The target here is a death-on-curing family toxin, the toxin half of a type II toxin-antitoxin system, from Candidatus Aenigmatarchaeota archaeon. The binder is a nanobody of 116 residues. Both are numbered straight along the chains shown, so don't expect the usual antibody numbering.

Target sequence: MKVVYLTIEEVVKIHEDMIKETGGHPGIISYGNLDFTVNQAKIPKNIERIATTLFYGILTSHPFIDGNKRTAISVLETFLEENDARLVAKNEELWNIVHIVSEGKLKFEEVVKWIKEVVKW

Starting nanobody: EVQLQASGGGLVQAGGSLRLSCAASRSLSSFPYLGWYRQAPGKQRELVASILLPTTIFYPDSVKGRFAISRDNAENTVYLQMNSLKPEDTAVYYCNTIDYNVREFWGQGTQVTVSS

Computed backbone of the complex, before any changes:
């Protein structure tokens, strides 16, 4: 099985489209954080760990001026869809994890465990 | 304000079991995150078990298969069942919670000592 990875350009496009649709100010506050996140996501071979790396990285490093939480969710959903999977978390559950992770209060492996439970193939 | 009272520690021989309890002053439904941590002398505090609502339970490899976290919503209590204890499990054990405003609360620690 061949993984479909997202490029940094695709992640930025997802951010811009999300901001256009839902409001806020588009733009990158730290290209370095974004580049690091996208490159780290190319190291794992497991779809769920790659998805976690993108999601966690955007949430914890806040590479965008605005909409980091919404962008992290959109990037996660898009990556899973490109790889024949989908996110099936309830909105309340998604809200909880996004906020807790954003504040640096969850370990990466705790988020991997959650991703494995809310991904359907 | 949330009060957490951890108890159940003590001295036990290697191979033995202990059950820790953490009583919360509010309903456990107030906390999307419930965790147990430990800190041995000279070491950093480390996660040993957590529950992320609704059902995500995590254990690090060092305790997986030996420790079990659970909750009793009627008693507002989180438990840590520790089996097959080793001297390396000797530490002060702490419970914590995170509420829906992402505020963290910590209990007082309870000492667990595992003799060889």
């Amino acid at each position: 099985m061949k993984v479909v990875y997202l490029t940094i350009e695709e992640v930025v496009k997802i951010h811009e489209d999300m901001i256009k649709e839902t409001g806020g100010h588009p733009g990158i506050i730290s290209y370095g954080n974004l580049d690091f996140t996208v490159n780290q996501a190319k190291i794992p071979k497991n779809i769920e760990r790659i998805a976690t790396t993108l999601f966690y990285g955007i949430l914890t490093s806040h590479p965008f001026i605005d909409g980091n939480k919404r962008t992290a969710i959109s990037v996660l959903e898009t990556f899973l869809e490109e790889n024949d999977a989908r996110l099936v978390a309830k909105n309340e559950e998604l809200w909880n994890i996004v906020h807790i992770v954003s504040e640096g209060k969850l370990k990466f492996e705790e988020v991997v465990k959650w991703i494995k439970e809310v991904v359907k193939w | 304000e949330v009060q957490l009272q951890a108890s159940g520690g003590g001295l036990v021989q290697a191979g033995g079991s202990l059950r820790l309890s953490c009583a919360a002053s509010r309903s456990l439904s107030s906390f999307p995150y419930l965790g147990w941590y430990r800190q041995a002398p000279g070491k950093q505090r480390e996660l040993v078990a957590s529950i992320l609502l609704p059902t995500t339970i995590f254990y690090p490899d060092s305790v997986k298969g030996r420790f079990a976290i659970s909750r009793d919503n009627a008693e507002n209590t989180v438990y840590l069942q520790m089996n097959s204890l080793k001297p390396e499990d000797t530490a002060v054990y702490y419970c914590n919670t995170i509420d829906y405003n992402v505020r963290e609360f910590w209990g007082q620690g309870t000492q667990v000592t595992v003799s060889s």

Everything below, structures and effects alike, is a plausible but untested computed prediction.

In the starting model, the nanobody sits on a helical face of the target, around Glu93 to Glu117, plus the short loop at Lys105 to Lys107. That surface mixes greasy spots (Ile97, Ile100, Leu106, Trp114) with many charges, most of them acidic.

All three binder loops take part. In CDR1, Pro32 packs against target Ile100, while Tyr33 packs against Leu106 and Glu110 and also hydrogen-bonds to Glu110. In CDR2, Ser50 hydrogen-bonds to Glu110, Leu52 covers Ile97 and Trp114, and Pro54 touches Glu93. Thr56 packs on Lys113, Trp114 and Glu117, with a hydrogen bond to Glu117. Ile57 offers a backbone hydrogen bond to Lys113, and Phe58 lies over Glu109, Glu110 and Lys113. In CDR3, Ile98 meets Ile100 and Lys105, Tyr100 meets Asn96, Val102 meets His99 and Glu103, and Glu104 forms a salt bridge with Lys105. Framework Leu47 adds a contact with Glu110.

Each step below changes two binder residues in the current lead, which at first is this starting design.

### Step 1: Ile98 to Met, Tyr100 to Asp

In this binder, Ile98 to Met with Tyr100 to Asp is predicted to reduce binding, so the starting design stays the current lead. Ile98 had been packing on target Ile100 and Lys105, and Tyr100 on Asn96. In the variant the nanobody docks differently: Met98 lands on Glu92 and Trp95, and Asp100 makes only a backbone hydrogen bond to Lys69. A likely factor is the swap of a large aromatic ring for a small acid on an acid-rich surface, though the pair can't be separated.

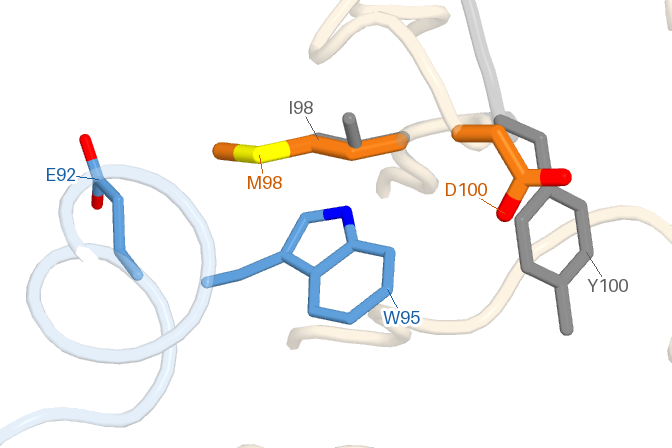
Ile98 to Met and Tyr100 to Asp in close-up, with the old binder laid onto the new pose: old side chains gray, new ones orange, and target residues Glu92 and Trp95 blue. In every panel, a dashed line is a polar contact in that particular model; the description keeps to bonds found in a majority of the models.

### Step 2: Phe58 to Val, Ile98 to Arg

The thing to know about Phe58 to Val plus Ile98 to Arg is that the pair is predicted to weaken the interaction with the target very badly. The lead doesn't change. Phe58 was covering target Glu109, Glu110 and Lys113, and Ile98 was on Ile100 and Lys105. With both replaced, the model can't place the binder reliably, so there are no new contacts to read. Arg98 probably suits this spot poorly, as it would bring a positive charge near Lys105, while Val58 is simply smaller than Phe.

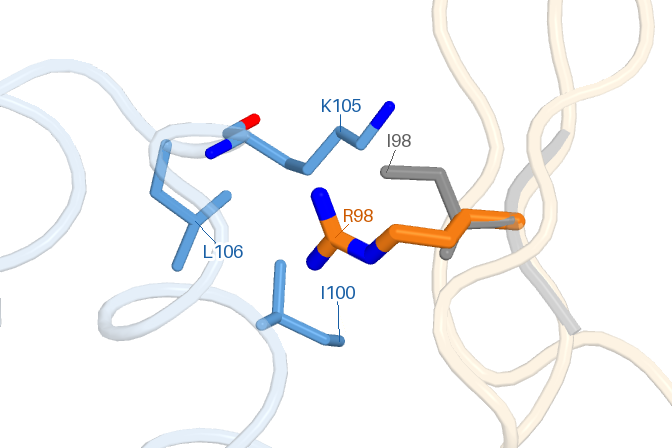
Ile98 to Arg, with the variant laid onto the earlier design's pose, near target Ile100, Lys105 and Leu106.

### Step 3: Pro32 to Ala, Thr55 to Ser

For Pro32 to Ala with Thr55 to Ser, the predicted consequence for complex formation is a gain. Both mutations are carried forward into the new current lead. The contacts don't explain it: Pro32 packed on target Ile100, whereas Ala32 only grazes it, and residue 55 sits at the margin of Glu117 both before and after. If anything, the interface gives up a little packing. The safe reading is that neither original side chain is essential here.

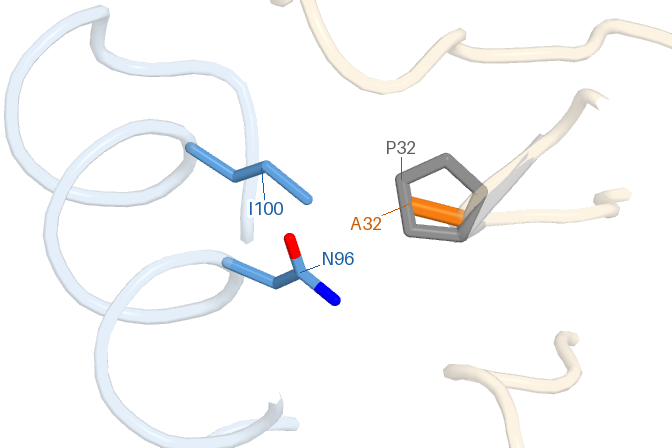
Pro32 to Ala, with target Asn96 and Ile100.

### Step 4: Pro54 to His, Ile98 to Leu

In the Pro54 to His, Ile98 to Leu variant, the binder's predicted hold on the target is stronger. It becomes the current lead, on top of the step 3 mutations. Pro54 had touched target Glu93, but His54 keeps no lasting contact. Residue 98 moves its packing from Ile100 to Lys105. Nearby, Leu53 picks up Asn96 and Ile97, while Leu52 lets go of Trp114. The new Leu53 contacts may be what pays off, since they bury more greasy surface, but the model doesn't say which mutation brings them.

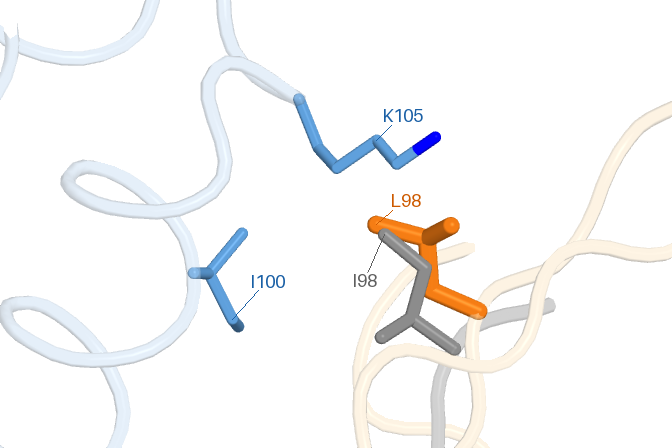
Ile98 to Leu, with target Ile100 and Lys105.

### Step 5: Thr56 to Met, Ile57 to Asp

Our model estimates that Thr56 to Met with Ile57 to Asp greatly diminishes binding, so the step 4 design remains the lead. Met56 still packs on target Lys113, Trp114 and Glu117, but the hydrogen bond Thr56 made to Glu117 is gone. Asp57 keeps the backbone hydrogen bond to Lys113, and framework Leu47 loses Lys107. The missing polar contact at 56 is one plausible cause, and a new acid close to several target glutamates is another.

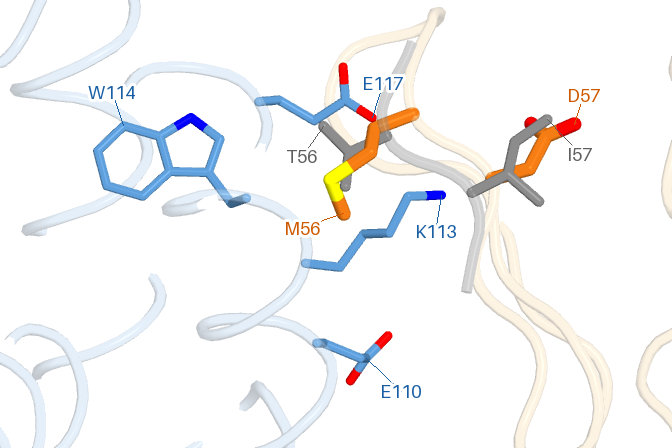
Thr56 to Met and Ile57 to Asp, with target Glu110, Lys113, Trp114 and Glu117.

### Step 6: Phe58 to Val, Asn101 to Thr

In this binder, Phe58 to Val with Asn101 to Thr is predicted to cut binding drastically, and the lead stays put. In the lead, Phe58 packs on target Glu109 and Glu110, while Asn101 only brushes His99. The variant has no dependable placement. Since Asn101 contributes so little contact, the loss of the big aromatic ring at 58 looks the likelier culprit. The same Phe58 to Val change was also present in step 2, again with a partner.

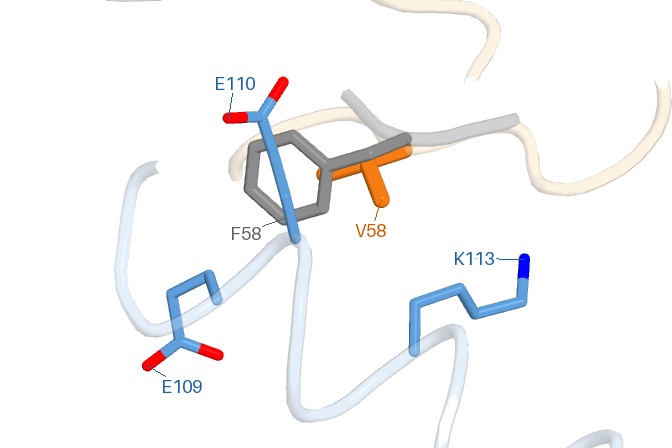
Phe58 to Val, with target Glu109, Glu110 and Lys113.

### Step 7: Tyr33 to Pro, Val102 to Gly

The thing to know about Tyr33 to Pro plus Val102 to Gly is that it is predicted to weaken the interaction with the target severely. The lead is unchanged. Tyr33 packs on target Leu106 and Glu110 and hydrogen-bonds to Glu110, while Val102 nestles among His99, Ile100, Glu103 and Lys105. Neither replacement can be placed with confidence. Pro has no hydroxyl or ring to match Tyr, and Gly has no side chain to pack, so both sites plausibly lose out.

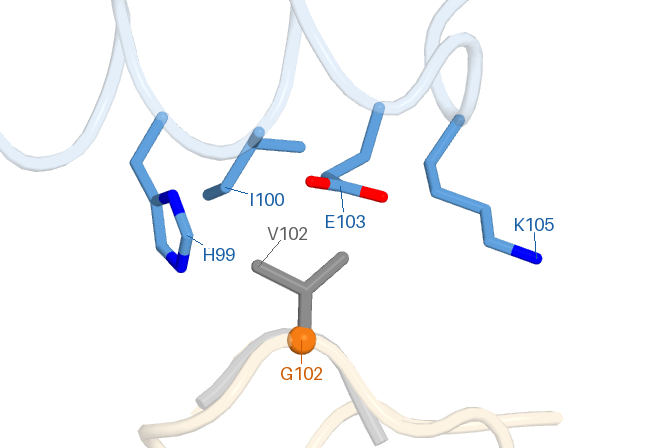
Val102 to Gly, with the variant laid onto the earlier design's pose, near target His99, Ile100, Glu103 and Lys105.

### Step 8: Tyr33 to Arg, Asn101 to Gly

For Tyr33 to Arg with Asn101 to Gly, the predicted consequence for complex formation is about nil. The variant isn't carried forward, so the lead keeps Tyr33 and Asn101. Arg33 still packs on target Leu106 and swaps the hydrogen bond to Glu110 for a salt bridge. Gly101 grazes His99 much as Asn101 did, and Phe58 gains Lys107. Arg is long and positively charged, which probably lets it stand in for Tyr beside an acid.

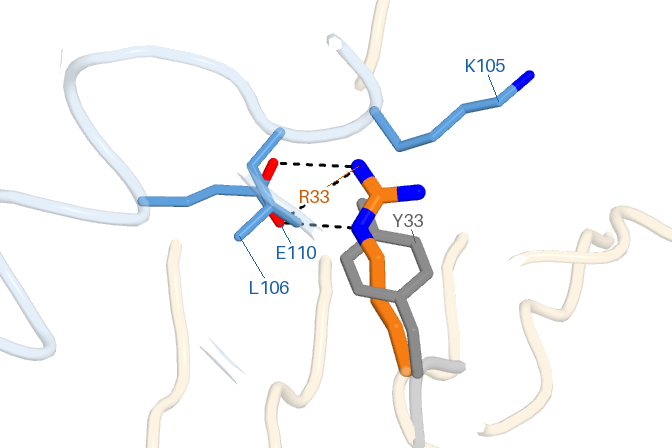
Tyr33 to Arg, with target Lys105, Leu106 and Glu110.

### Step 9: Leu53 to Phe, Phe58 to Glu

In the Leu53 to Phe, Phe58 to Glu variant, the binder's predicted hold on the target is far weaker, and the lead stands. Leu53 was packing on target Asn96 and Ile97, and Phe58 on Glu109 and Glu110. The model finds no trustworthy arrangement for the variant. Glu58 is the easier one to fault: it would set a negative charge against two target glutamates. Whether the bulkier Phe53 also hurts can't be told from this pair.

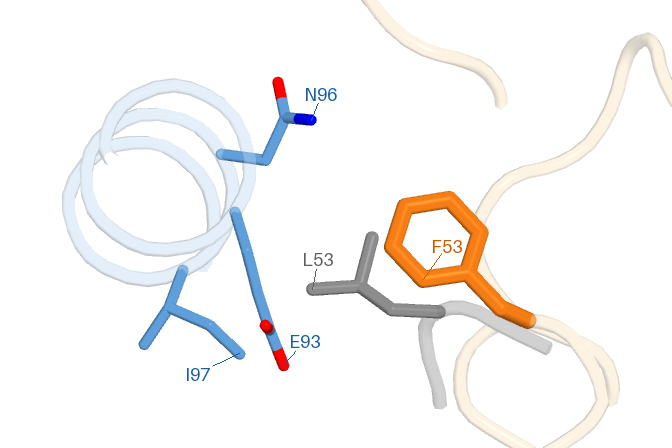
Leu53 to Phe, with the variant laid onto the earlier design's pose, near target Glu93, Asn96 and Ile97.

### Step 10: Tyr33 to Leu, Thr56 to Ser

Our model estimates that Tyr33 to Leu with Thr56 to Ser strongly diminishes binding, so the lead is kept. The binder shifts on the target. Leu33 leaves Leu106 and Glu110 for Asn91, and Ser56 trades its Lys113, Trp114 and Glu117 surroundings for hydrogen bonds to Glu77 and, through its backbone, Asn91. Leu is greasy enough for Leu106 but can't hydrogen-bond to Glu110 through its side chain, which may help explain the slip.

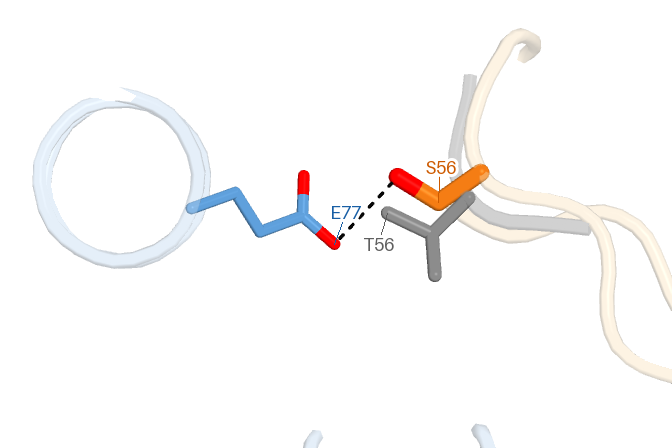
Thr56 to Ser, with the old binder laid onto the new pose, near target Glu77.

### Step 11: Tyr33 to Lys, Leu52 to Tyr

In this binder, Tyr33 to Lys with Leu52 to Tyr is predicted to reduce binding heavily, leaving the lead as it was. Tyr33 has its usual contacts with target Leu106 and Glu110, and Leu52 packs on Ile97 and Leu106. The variant gives no clear pose. Lys33 has the right charge for Glu110, so charge alone doesn't account for the result. The larger, more polar Tyr52 may fit poorly between greasy neighbors, but that is a guess.

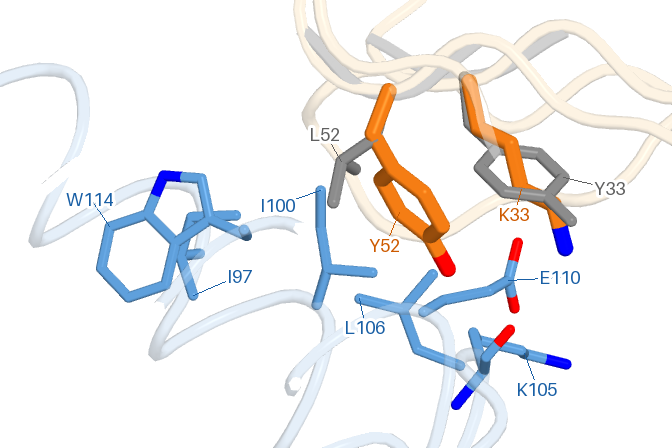
Leu52 to Tyr and Tyr33 to Lys, with the variant laid onto the earlier design's pose, near target Ile97, Ile100, Lys105, Leu106, Glu110 and Trp114.

### Step 12: Tyr33 to Asp, Leu53 to Glu

The thing to know about Tyr33 to Asp plus Leu53 to Glu is that it is predicted to weaken the interaction with the target profoundly. The lead holds. Tyr33's contacts with target Leu106 and Glu110, and Leu53's with Asn96 and Ile97, have no reliable counterpart in the variant. Two new acids on an already acidic surface are a likely problem: Asp33 would face Glu110, and Glu53 would put charge where Leu met Ile97.

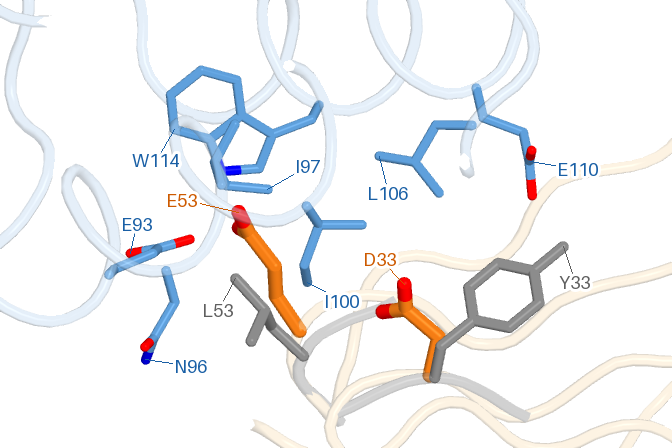
Leu53 to Glu and Tyr33 to Asp, with the variant laid onto the earlier design's pose, near target Glu93, Asn96, Ile97, Ile100, Leu106, Glu110 and Trp114.

### Step 13: Tyr33 to Glu, Leu52 to Ser

For Tyr33 to Glu with Leu52 to Ser, the predicted consequence for complex formation is a large loss, and the lead doesn't move. Leu52 had been packing on target Ile97 and Leu106, and Tyr33 on Leu106 and Glu110. The model can't settle on a pose for the variant. Glu33 would likely repel Glu110, and Ser52 is too small and polar to replace the greasy contact, so either could be to blame.

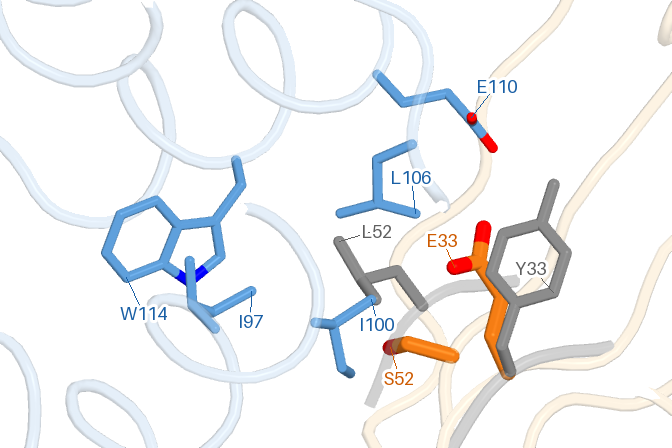
Tyr33 to Glu and Leu52 to Ser, with the variant laid onto the earlier design's pose, near target Ile97, Ile100, Leu106, Glu110 and Trp114.

### Step 14: Ser50 to Gln, Val102 to Leu

In the Ser50 to Gln, Val102 to Leu variant, the binder's predicted hold on the target is much weaker, so the lead carries on. Ser50 hydrogen-bonds to target Glu110, and Val102 packs among His99, Ile100, Glu103 and Lys105. No firm placement emerges for either replacement. Both new side chains keep the general character of the old ones but are larger, so crowding is a reasonable suspicion at one site or both.

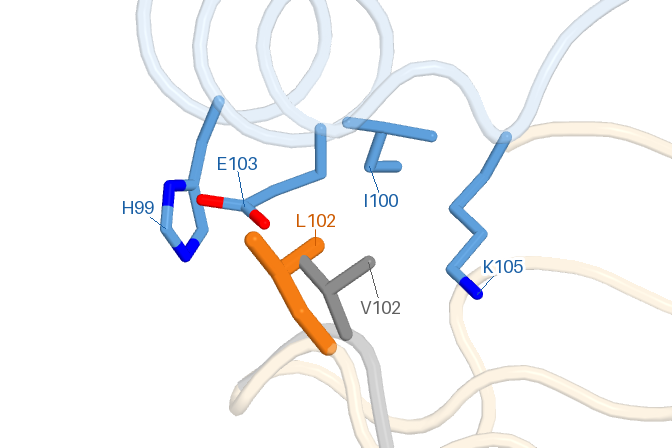
Val102 to Leu, with the variant laid onto the earlier design's pose, near target His99, Ile100, Glu103 and Lys105.

### Step 15: Thr56 to Ile, Tyr100 to Lys

Our model estimates that Thr56 to Ile with Tyr100 to Lys sharply diminishes binding, and the lead is retained. Ile56 still packs on target Lys113, Trp114 and Glu117 but loses the hydrogen bond to Glu117, much as Met56 did in step 5. Lys100 makes no stable contact where Tyr100 had packed on Asn96. A lost polar contact and a lost aromatic one probably both count, in unknown shares.

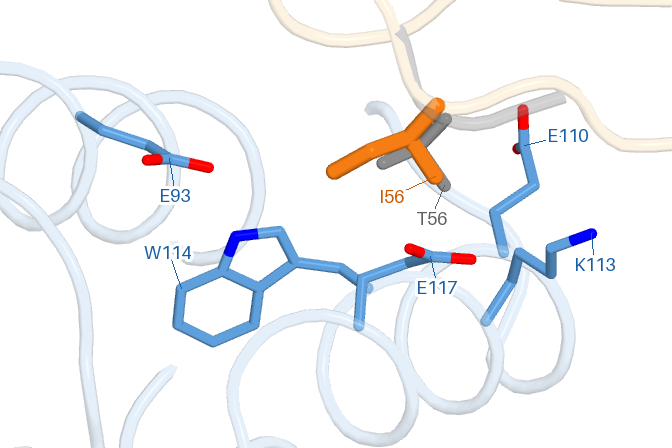
Thr56 to Ile, with target Glu93, Glu110, Lys113, Trp114 and Glu117.

### Step 16: Ile57 to Asp, Val102 to Asn

In this binder, Ile57 to Asp with Val102 to Asn is predicted to reduce binding very strongly, so the lead survives unchanged. Ile57's backbone hydrogen bond to target Lys113 and Val102's packing on His99, Ile100, Glu103 and Lys105 can't be traced in the variant, which lacks a credible pose. Asn102 is polar where Val offered a greasy surface to Ile100, a plausible weakness. Asp57 may add to it.

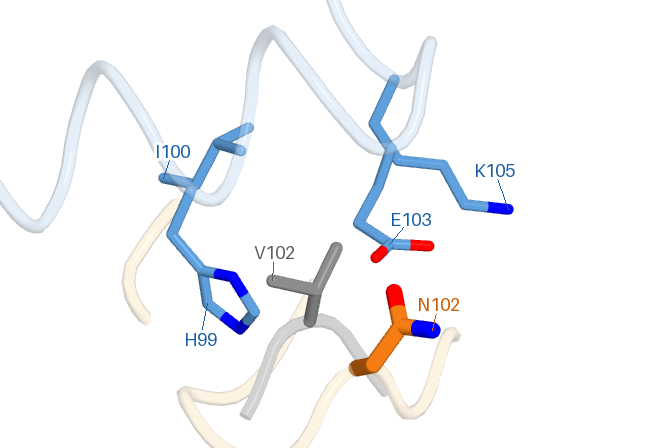
Val102 to Asn, with the variant laid onto the earlier design's pose, near target His99, Ile100, Glu103 and Lys105.

### Where the lead ends up

The best design is the one from step 4, carrying Pro32 to Ala, Pro54 to His, Thr55 to Ser and Ile98 to Leu. It is predicted to bind far better than the starting nanobody, and its modelled interface is well defined.

Final nanobody: EVQLQASGGGLVQAGGSLRLSCAASRSLSSFAYLGWYRQAPGKQRELVASILLHSTIFYPDSVKGRFAISRDNAENTVYLQMNSLKPEDTAVYYCNTLDYNVREFWGQGTQVTVSS

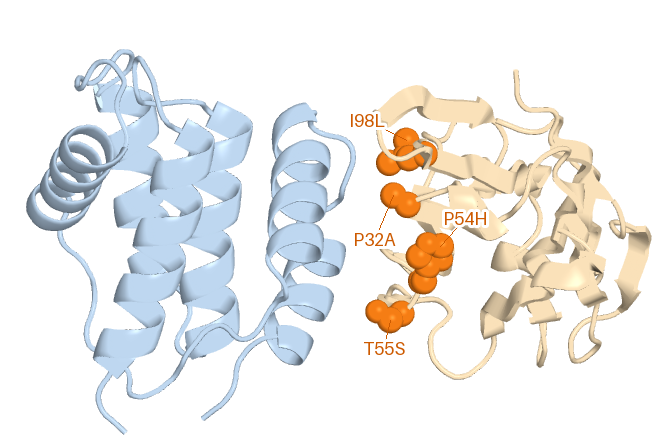
The whole final complex, with the target pale blue, the binder pale orange, and the side chains that differ from the start shown as orange spheres.

### What this target wants from a binder

The predictions favor a greasy core with a few well-placed polar contacts. Nearly every lesson comes from paired mutations, so treat the single-residue readings as leanings.

At 33, facing target Leu106 and Glu110, keep Tyr. Arg is the one tested substitute that holds level; Asp, Glu, Leu, Pro and Lys all appear in much weaker variants. At 56, keep Thr, which both packs and hydrogen-bonds to Glu117. Met and Ile keep the packing without that bond, and Ser comes with a shifted pose.

At 52 and 53, Leu suits the surface around Ile97, and no tested replacement does well. At 58, a large aromatic looks important, with Val and Glu both in failing pairs. At 102, Val seems closely matched to its pocket: Gly, Leu and Asn all accompany large losses. Keep Ser50 and Ile57 too, though the evidence there is thinner.

In CDR3, Leu98 belongs to the best design, while Met and Arg appear in weaker ones. Tyr100 is better left aromatic than made charged. Glu104, in its salt bridge with Lys105, is never varied, so its worth is only inferred.

The freer positions are 32, 54 and 55, where the improved designs accept Ala, His and Ser with little direct contact. Above all, avoid adding acids against this glutamate-rich face, and don't trade the central greasy side chains for small or polar ones.